Researcher: The target is an IstB-like ATP-binding protein domain-containing protein from bacteria: MLDSTVWRQHHKDNSFRRYISEFCIIDEIDLLVEDKELYSVLKAKLTKKELKLFAMDCANVGDDTLKKEFSYDDAALEKAKFKLYKKLKQDKTRLDFKESSRTREG

The starting antibody Fv, numbered sequentially along each chain, is: VH: QVKLVQSGAEVKKPGASVKVSCKASGYTRFRLYLAWVRQAPGQGLEWIGEIDLDNGKTNYAQKFQGRATMTADTSTSTVYMELSSLRSEDTAVYYCARSVGPFRVFPVWGQGTTVTVSS VL: DIQMTQSPSSLSASVGDRVTITCQASQDDDTFFNWYQQKPGKAPKLLIYYDDDVRSGVPSRFSGSGSGTDYTFTISSLQPEDIATYYCQQGGYKTTTFGGGTKVEIK

The two are predicted to dock like this:
């Protein structure tokens, strides 16, 4: 369960693994990283504003709500989303979602 | 895993309307967007529009504004696409597809519904 | 309006050949490109998404690359089962557009 206030405002069941699996086009069972580690990847890659945008967009609040919350017009929202999801898609970030954060000792 | 099953083939006369259905199963009630894409014989793929199954919001390609109407029945996990004022060039296979992400990736497709418009 | 130019419209190659298909958008709309394979009588099948991410279960001979307006799909060693029509798609923000398709055949 994520403790972020922004996340809790928009997600009743804290189902961010489903959001990540949707974006990565993989089954939730193929996400090898535990919830706490997945959230740490997001925090390491995203600004606070980008994390809020991701949390709200994943909750399907709608573009009108997003535009109001961030004071964006259509073009600004489009650019902000592309920048956000491009960061999440990058190979290193994507690999952190799909692979265990534990490395083999030895 | 989401599966999409579409209604059967339709034969219509010019000027009529057709309503095609797409039922989602294996759905886990999270952000289900469905797109409609058609393909005329020997032609490429053409996006018609999309619908959010959970709230019924729609978005249509400009070419189909005013002719295409999409609706959703959340109780049966089914969406419908109705195309009015049919012409012979509307003869096509009509696909529904699951749309994921804000960038419209289509990882799951229905089997297609053939609509034939002939006099 | 976005114009999508997919080239070539058809090609014929031998088993084992490298096949390259290109897709060009008329402008950069801050979005990703996806690639689909379609065999006769079947629905399209997603192979490549977000420009260069390969879908799980897709053979490693398929790849995507590109950025901005110019995107490339490659089959490194053509196999008989790869006979199909291939489509690029600009994912878009409000709307989406498919390329015209490329029919791939074996000589």
């Amino acid at each position: 369960m994520l403790d972020s206030t922004v996340w809790r405002q928009h997600h009743k069941d804290n189902s961010f693994r489903r959001y990540i699996s949707e974006f990565c086009i993989i089954d939730e069972i193929d996400l090898l990283v535990e919830d706490k580690e997945l959230y740490s990847v997001l925090k390491a890659k995203l600004t606070k504003k980008e994390l809020k945008l991701f949390a709200m967009d994943c909750a399907n609040v709608g573009d009108d709500t997003l535009k109001k919350e961030f004071s964006y017009d259509d073009a600004a929202l489009e650019k902000a989303k592309f920048k956000l999801y491009k960061k999440l898609k990058q190979d290193k970030t994507r690999l952190d979602f799909k692979e265990s954060s534990r490395t083999r000792e030895g | 895993q989401v599966k999409l099953v579409q209604s059967g083939a339709e034969v219509k006369k010019p000027g009529a309307s057709v309503k095609v259905s797409c039922k989602a199963s294996g759905y886990t009630r999270f952000r289900l967007y469905l797109a409609w894409v058609r393909q005329a014989p020997g032609q490429g793929l053409e996006w018609i529009g999309e619908i959010d199954l959970d709230n019924g919001k729609t978005n249509y390609a400009q070419k189909f504004q005013g002719r295409a109407t999409m609706t959703a029945d959340t109780s049966t996990s089914t969406v419908y696409m109705e195309l009015s004022s049919l012409r012979s060039e509307d003869t096509a296979v009509y696909y529904c597809a699951r749309s994921v992400g804000p960038f419209r990736v289509f990882p799951v497709w229905g089997q297609g519904t053939t609509v034939t418009v002939s006099s | 309006d976005i114009q999508m130019t997919q080239s070539p419209s058809s090609l014929s190659a031998s088993v084992g050949d490298r096949v390259t298909i290109t897709c060009q958008a008329s402008q950069d709309d801050d979005t990703f490109f996806n690639w689909y394979q379609q065999k006769p009588g079947k629905a399209p099948k997603l192979l490549i998404y977000y420009d260069d991410d390969v879908r799980s279960g897709v053979p490693s001979r398929f790849s995507g690359s590109g950025s901005g307006t110019d995107y490339t799909f490659t089959i490194s060693s053509l196999q008989p089962e790869d006979i199909a029509t291939y489509y690029c798609q600009q994912g878009g923000y409000k709307t989406t557009t498919f390329g015209g398709g490329t029919k791939v055949e074996i000589k």

Modeller: Every structure here, and every gain, loss or tie in binding, is a computed estimate rather than a measurement.

Researcher: Step 1 changes VL, D to Y at position 30 and D to N at position 53. Is the variant a stronger binder?

Modeller: Yes, it is predicted to be stronger, and becomes the template. In CDR-L1, Y30 gives up a salt bridge to target K79 but lies against E78, K79 and F82. In CDR-L2, N53 trades salt bridges to target K89 and R94 for a hydrogen bond to the K89 backbone, and removes a negative charge near D91. Broader packing and less repulsion may outweigh these losses, and that of VH hydrogen bonds to target D57 and N60.

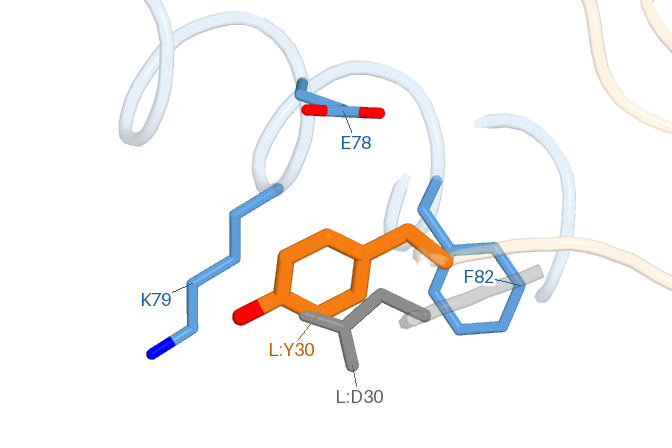
VL D to Y at position 30 beside target E78, K79 and F82, with the old side chain gray, the new one orange and the target blue. Dashes in these pictures mark polar contacts in a single prediction; the description keeps to bonds found in a majority of the models.

Researcher: Step 2 takes VH F to Q at position 30 and P to I at position 102, plus VL T to F at position 31. Does it bind less well than the template?

Modeller: Yes, far less well in the prediction. Q30 keeps target R18 but loses Y19. In CDR-H3, I102 keeps target Y85 but exchanges F23 for K81. VL F31 only grazes target F82, as threonine did, and VL D29 now sits near the like-charged target E78. Lost aromatic packing and new repulsion could both contribute.

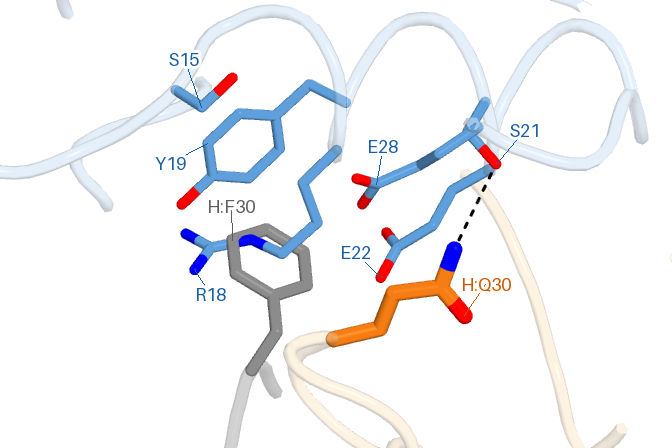
VH F to Q at position 30, with target R18, Y19 and E22.

Researcher: Step 3 has VH R to K at position 31, with VL T to W at position 31 and Y to L at position 50. Help, hindrance or neither?

Modeller: A large predicted hindrance, with no reliable placement on the target. In the template, VH R31 rests on target Y19, while VL Y50 packs against target F23 and K89 and hydrogen-bonds to the F23 backbone. Leucine cannot make that side-chain bond, though any of the mutations could be responsible.

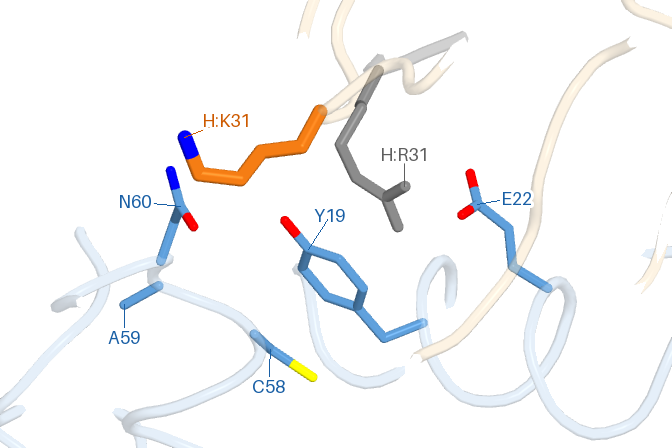
VH R to K at position 31, with target Y19, E22 and N60.

Researcher: Step 4 is all VL: T to W at position 31, Y to L at position 50 and Y to H at position 93. Would the complex be more or less stable?

Modeller: Much less stable, as modelled, and again the pose is uncertain. Y93, in CDR-L3, had packed against target E78 and K81. This variant retains VH R31 and still fares badly, which casts suspicion on the shared W31 and L50 without separating them.

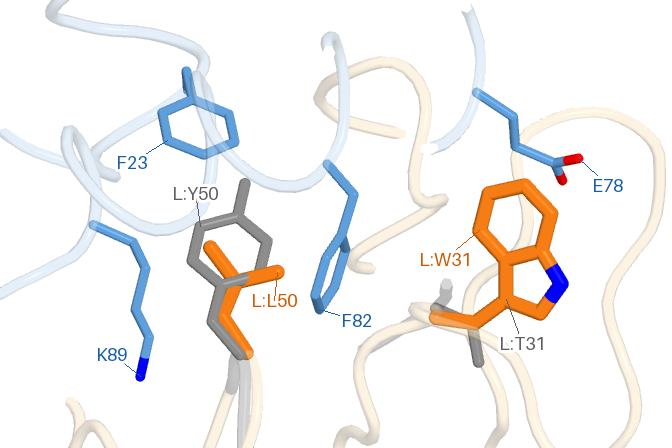
VL Y to L at position 50 and T to W at position 31, overlaid on the template's pose near target F23, F82 and K89.

Researcher: Step 5 combines VH F to L at position 30 and V to I at position 100 with VL Y to D at position 30. Is binding stronger?

Modeller: No, it is predicted to be far weaker, with no trustworthy pose. The rings that met target R18 and Y19 from VH, and E78, K79 and F82 from VL, are both gone. V100 had only brushed target E22 and I25. Removing aromatic surface at separate sites may be too costly.

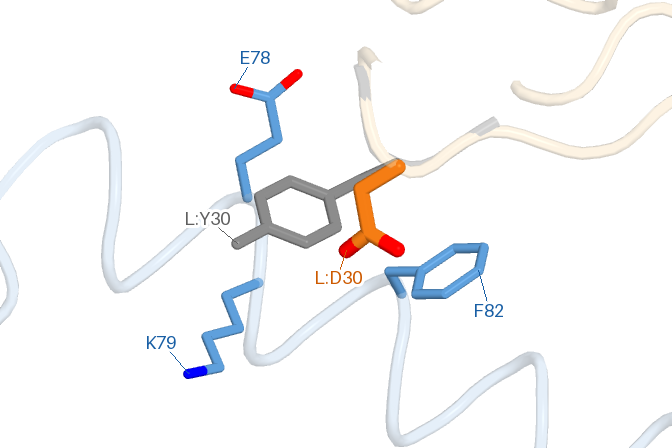
VL Y to D at position 30, overlaid on the template's pose near target E78, K79 and F82.

Researcher: Step 6 brings VH F to L at position 103, with VL Y to Q at position 49 and Y to R at position 50. Does it bind less well?

Modeller: Yes, the computed loss is large, and no pose is dependable. F103 had packed against target F82 and Y85. The framework residue Y49 had covered target I25 and hydrogen-bonded to the C24 backbone. Three interface rings disappear together, and R50 might also repel target K89.

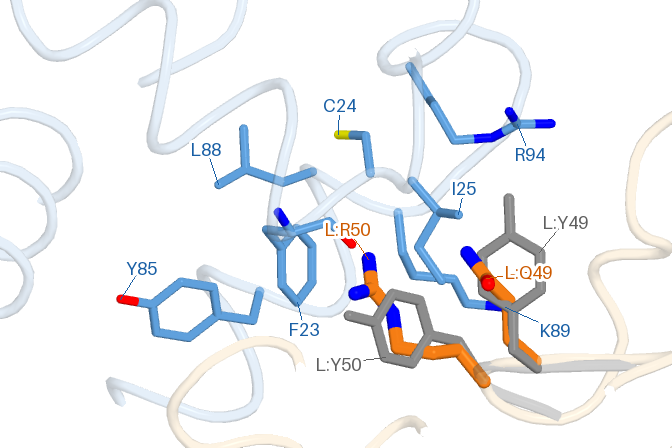
VL Y to R at position 50 and Y to Q at position 49, overlaid on the template's pose near target F23, C24, I25 and K89.

Researcher: Step 7 alters VH: F to P at position 30, G to Q at position 101 and F to Y at position 103. What is your verdict?

Modeller: A predicted help, and this is the new template. P30 preserves packing on target R18 and Y19, so a ring of the aromatic kind isn't required there. Q101, like the glycine, hardly reaches target F23. Y103 still packs against target F82 and Y85 and adds a hydrogen bond to the F82 backbone. That is the visible gain, but the credit belongs to the set.

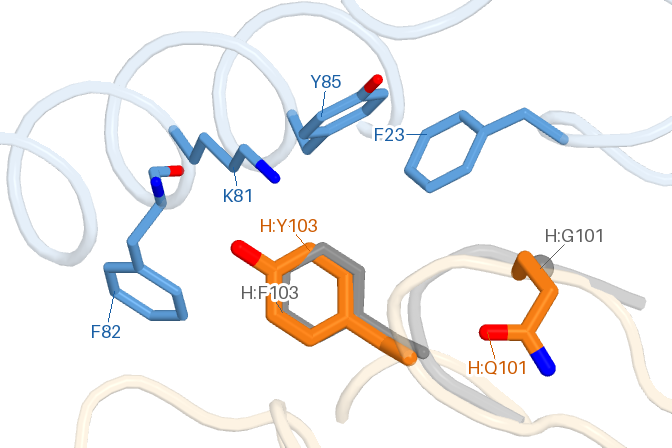
VH F to Y at position 103 and G to Q at position 101, with target F23, F82 and Y85.

Researcher: With step 8, VH T to L at position 28 and P to G at position 102, plus VL Y to F at position 50, how does stability change?

Modeller: It is expected to fall sharply, and the pose is unresolved. T28 had only skimmed target R18, but P102 lay against F23 and Y85. Glycine removes that surface and probably loosens the loop, while F50 lacks the hydroxyl for bonding to target F23.

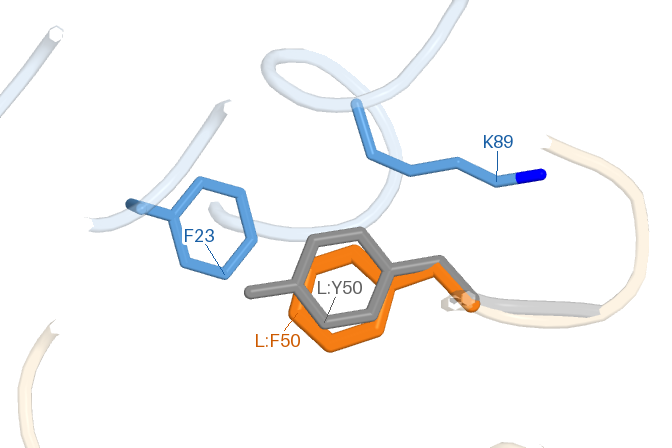
VL Y to F at position 50, overlaid on the template's pose near target F23 and K89.

Researcher: Step 9 is VH D to E at position 52 and F to L at position 106. A stronger binder?

Modeller: No, predicted binding is about the same, so the template stays. Either acid at 52, in CDR-H2, scarcely meets target N60, and neither residue at 106 holds a steady contact. VL F32 loses its packing on target Y85, apparently at little cost.

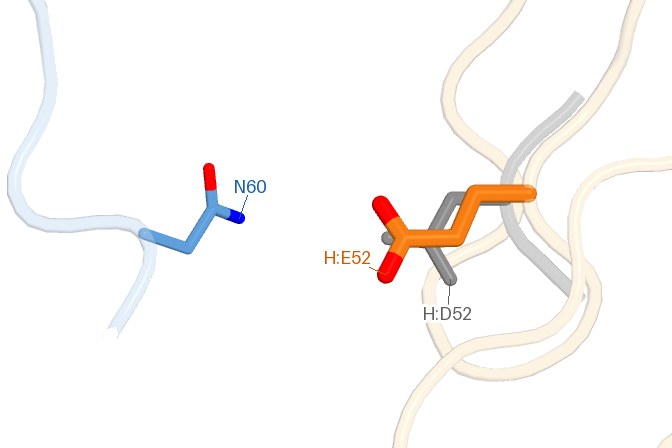
VH D to E at position 52, with target N60.

Researcher: Step 10 makes VH R to P at position 29 and Y to F at position 103. Does it bind less well than the template?

Modeller: No, about as well in the model, and it isn't adopted. P29 keeps the backbone hydrogen bond to target R18. F103 loses the bond to target F82 but still packs against F82 and Y85. CDR-H1 gains backbone bonds to target R18 and Y19, while some packing on Y19, E22 and F23 goes. The hydroxyl at 103 looks dispensable, although those new bonds may mask its loss.

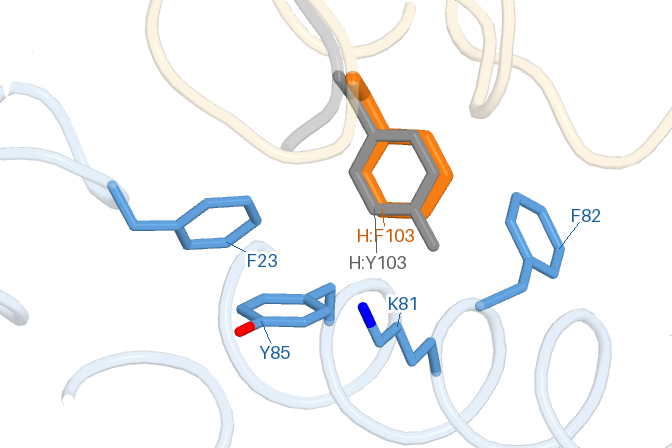
VH Y to F at position 103, with target F82 and Y85.

Researcher: Step 11 changes VL D to N at position 51 and Y to D at position 93. Does that help or hinder?

Modeller: It is predicted to hinder greatly, leaving no credible pose. D51 was only marginally in contact with target K89. Y93 packed against target E78 and K81 and hydrogen-bonded to D63 and K81. Aspartate offers less surface and would put negative charge near D63 and E78, a plausible cause.

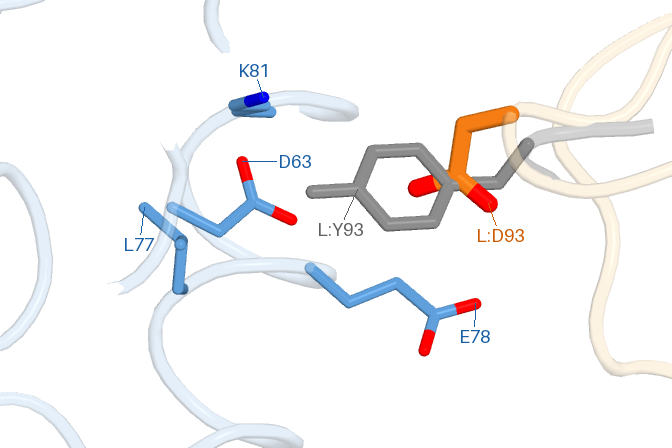
VL Y to D at position 93, overlaid on the template's pose near target D63, E78 and K81.

Researcher: Step 12 joins VH D to Y at position 52 with VL Y to F at position 30 and Y to F at position 93. Is the complex more or less stable?

Modeller: About equally stable by computation, so the template is unchanged. Y52 remains at the fringe of target N60. F30 keeps the packing on target E78, K79 and F82, and F93 keeps E78 and K81 while losing its hydrogen bonds. Both VL sites seem to depend more on packing than on a hydroxyl.

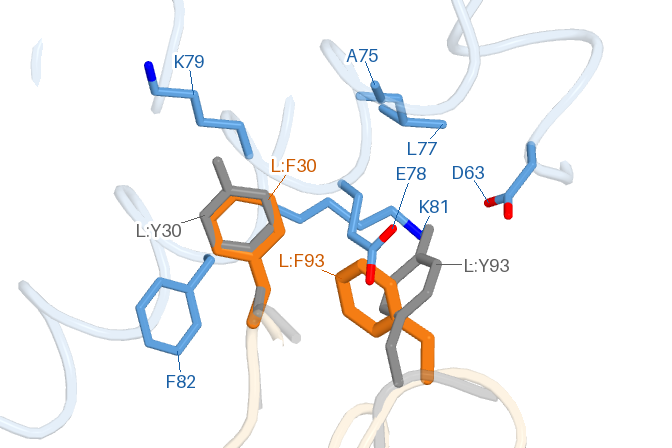
VL Y to F at positions 30 and 93, with target D63, E78, K79, K81 and F82.

Researcher: Step 13 pairs VH Y to R at position 33 with VL Y to M at position 50. Is it stronger?

Modeller: No, far weaker in the prediction. R33 loses a faint contact with target N60. M50 retains packing on target F23 and K89 and its backbone bond to K89, but loses the bond to the F23 backbone. VH V105 also leaves target I25, and VL F32 leaves Y85. Hydrophobic bulk alone may not suffice at 50, though R33 could share the blame.

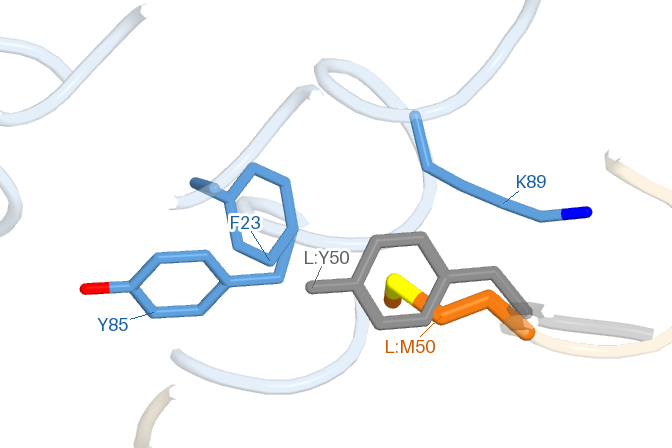
VL Y to M at position 50, with target F23, Y85 and K89.

Researcher: Step 14 has VH T to S at position 28 and N to S at position 55, plus VL Y to L at position 93. Does it bind less well?

Modeller: No, it is predicted to bind better, and takes over as the template. The serines shed slight contacts with target R18 and N60. L93 packs against target E78 and K81, presumably along their hydrocarbon stems, without the tyrosine's hydrogen bonds. VH P30 loses its packing on target Y19. These contacts don't explain the gain.

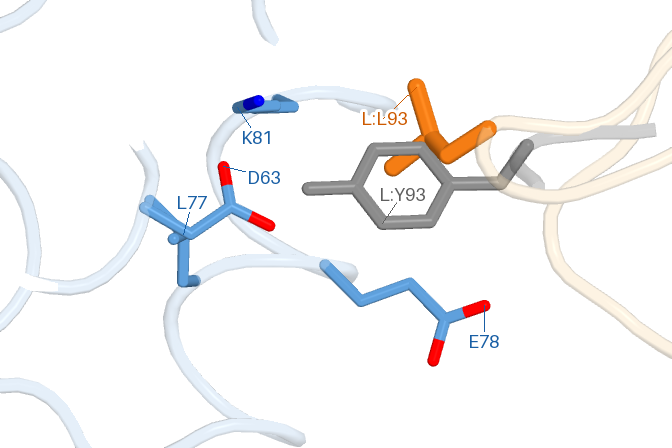
VL Y to L at position 93, with target D63, E78 and K81.

Researcher: Step 15 is VH Y to V at position 103 and VL Y to K at position 49. Help, hindrance or neither?

Modeller: A major hindrance in the model, and the pose shifts. V103 loses target F82 and Y85. K49 only grazes target I25, losing the hydrogen bonds to the C24 backbone and R94. VL Y50 and N53 move onto I25, and Y50 loses its bond to target F23. The replaced rings probably help hold the Fv in position.

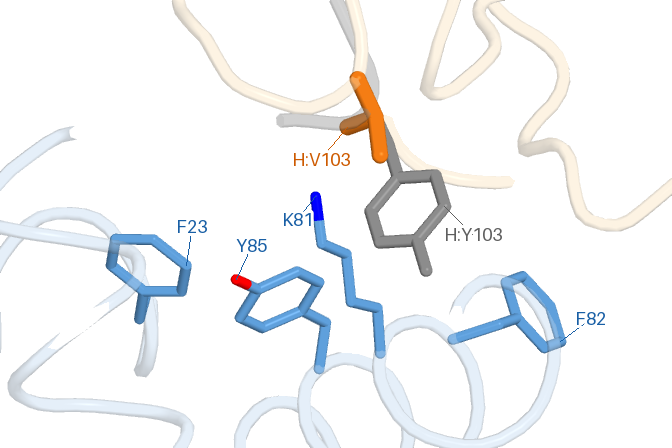
VH Y to V at position 103, with target F82 and Y85.

Researcher: Step 16 takes VH P to W at position 30 and Q to M at position 101, with VL Y to F at position 50. More or less stable?

Modeller: Less stable, as predicted. W30 gains packing on target R18, and M101 only brushes E22 and F23. F50 keeps its packing but loses the hydrogen bond to the target F23 backbone. Elsewhere, VH Y103 loses packing on target F82, VH V105 on I25 and VL Y30 on E78. This suggests the hydroxyl at 50 matters, without isolating it.

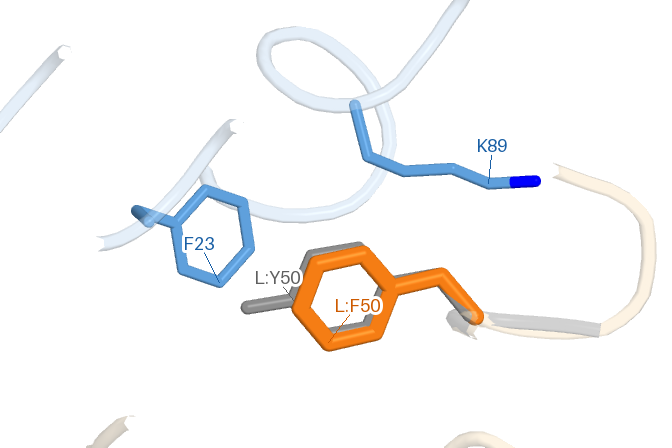
VL Y to F at position 50, with target F23 and K89.

Researcher: Step 17 changes VL Y to D at position 49, D to A at position 52 and L to F at position 93. Is this a stronger binder?

Modeller: No, it is expected to be much weaker. D49 forms a salt bridge with target R94 but gives up C24 and I25. A52 loses the salt bridge to target K89, and VL F32 and Y50 also lose contacts with that lysine, despite some new CDR-H1 contacts. F93 packs as leucine did and was tolerated in step 12, so 49 and 52 are the likelier causes.

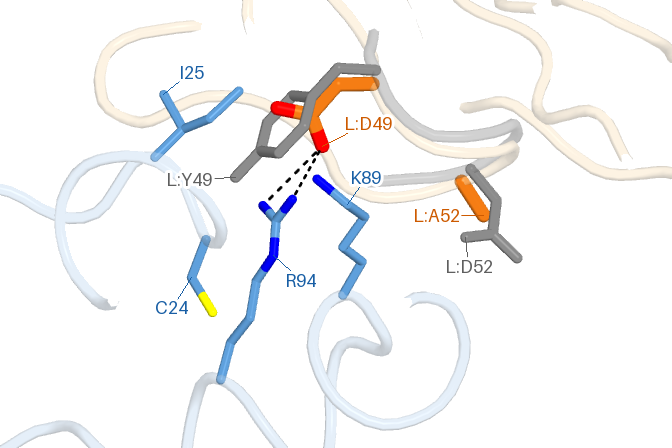
VL Y to D at position 49 and D to A at position 52, with target C24, I25, K89 and R94.

Researcher: Which design is best overall?

Modeller: The template from step 14, predicted to bind far better than the start, with a confidently modelled interface. It carries VH S28, P30, S55, Q101 and Y103, and VL Y30, N53 and L93: VH: QVKLVQSGAEVKKPGASVKVSCKASGYSRPRLYLAWVRQAPGQGLEWIGEIDLDSGKTNYAQKFQGRATMTADTSTSTVYMELSSLRSEDTAVYYCARSVQPYRVFPVWGQGTTVTVSS VL: DIQMTQSPSSLSASVGDRVTITCQASQDDYTFFNWYQQKPGKAPKLLIYYDDNVRSGVPSRFSGSGSGTDYTFTISSLQPEDIATYYCQQGGLKTTTFGGGTKVEIK

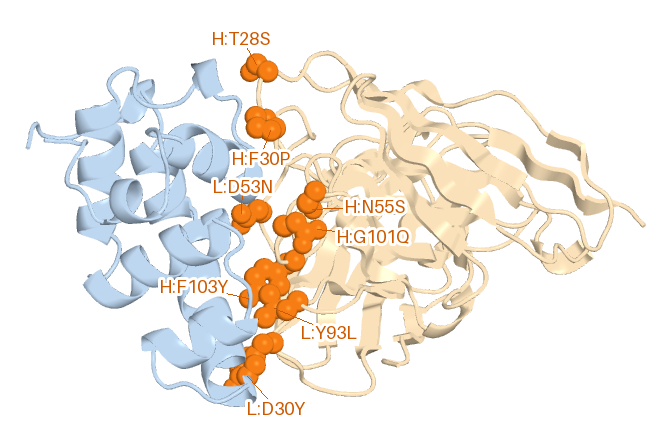
The final complex, with the target pale blue, the binder pale orange and side chains that differ from the start as orange spheres.

Researcher: What does this target want from a binder?

Modeller: The predictions favor aromatic packing around target F82 and Y85, from tyrosine or phenylalanine at VH 103 and VL 30, together with VL F32. VH P102 spans target F23 and Y85. They favor tyrosines at VL 49 and 50, which pack against target I25, F23 and K89 and hydrogen-bond to the C24 and F23 backbones. VL 93 suits an uncharged packing residue such as leucine against target E78 and K81.

Around this core, the best model has salt bridges from VL D52 to target K89, VH R98 to E22 and VL K94 to D63, with neutral VL N53 beside K89. VH 52 appears tolerant.

The predictions argue against an acid at VL 93, small aliphatic residues at VH 103, and replacing VH P102 or either tyrosine at VL 49 and 50. Every step combines mutations, so these preferences remain inferences.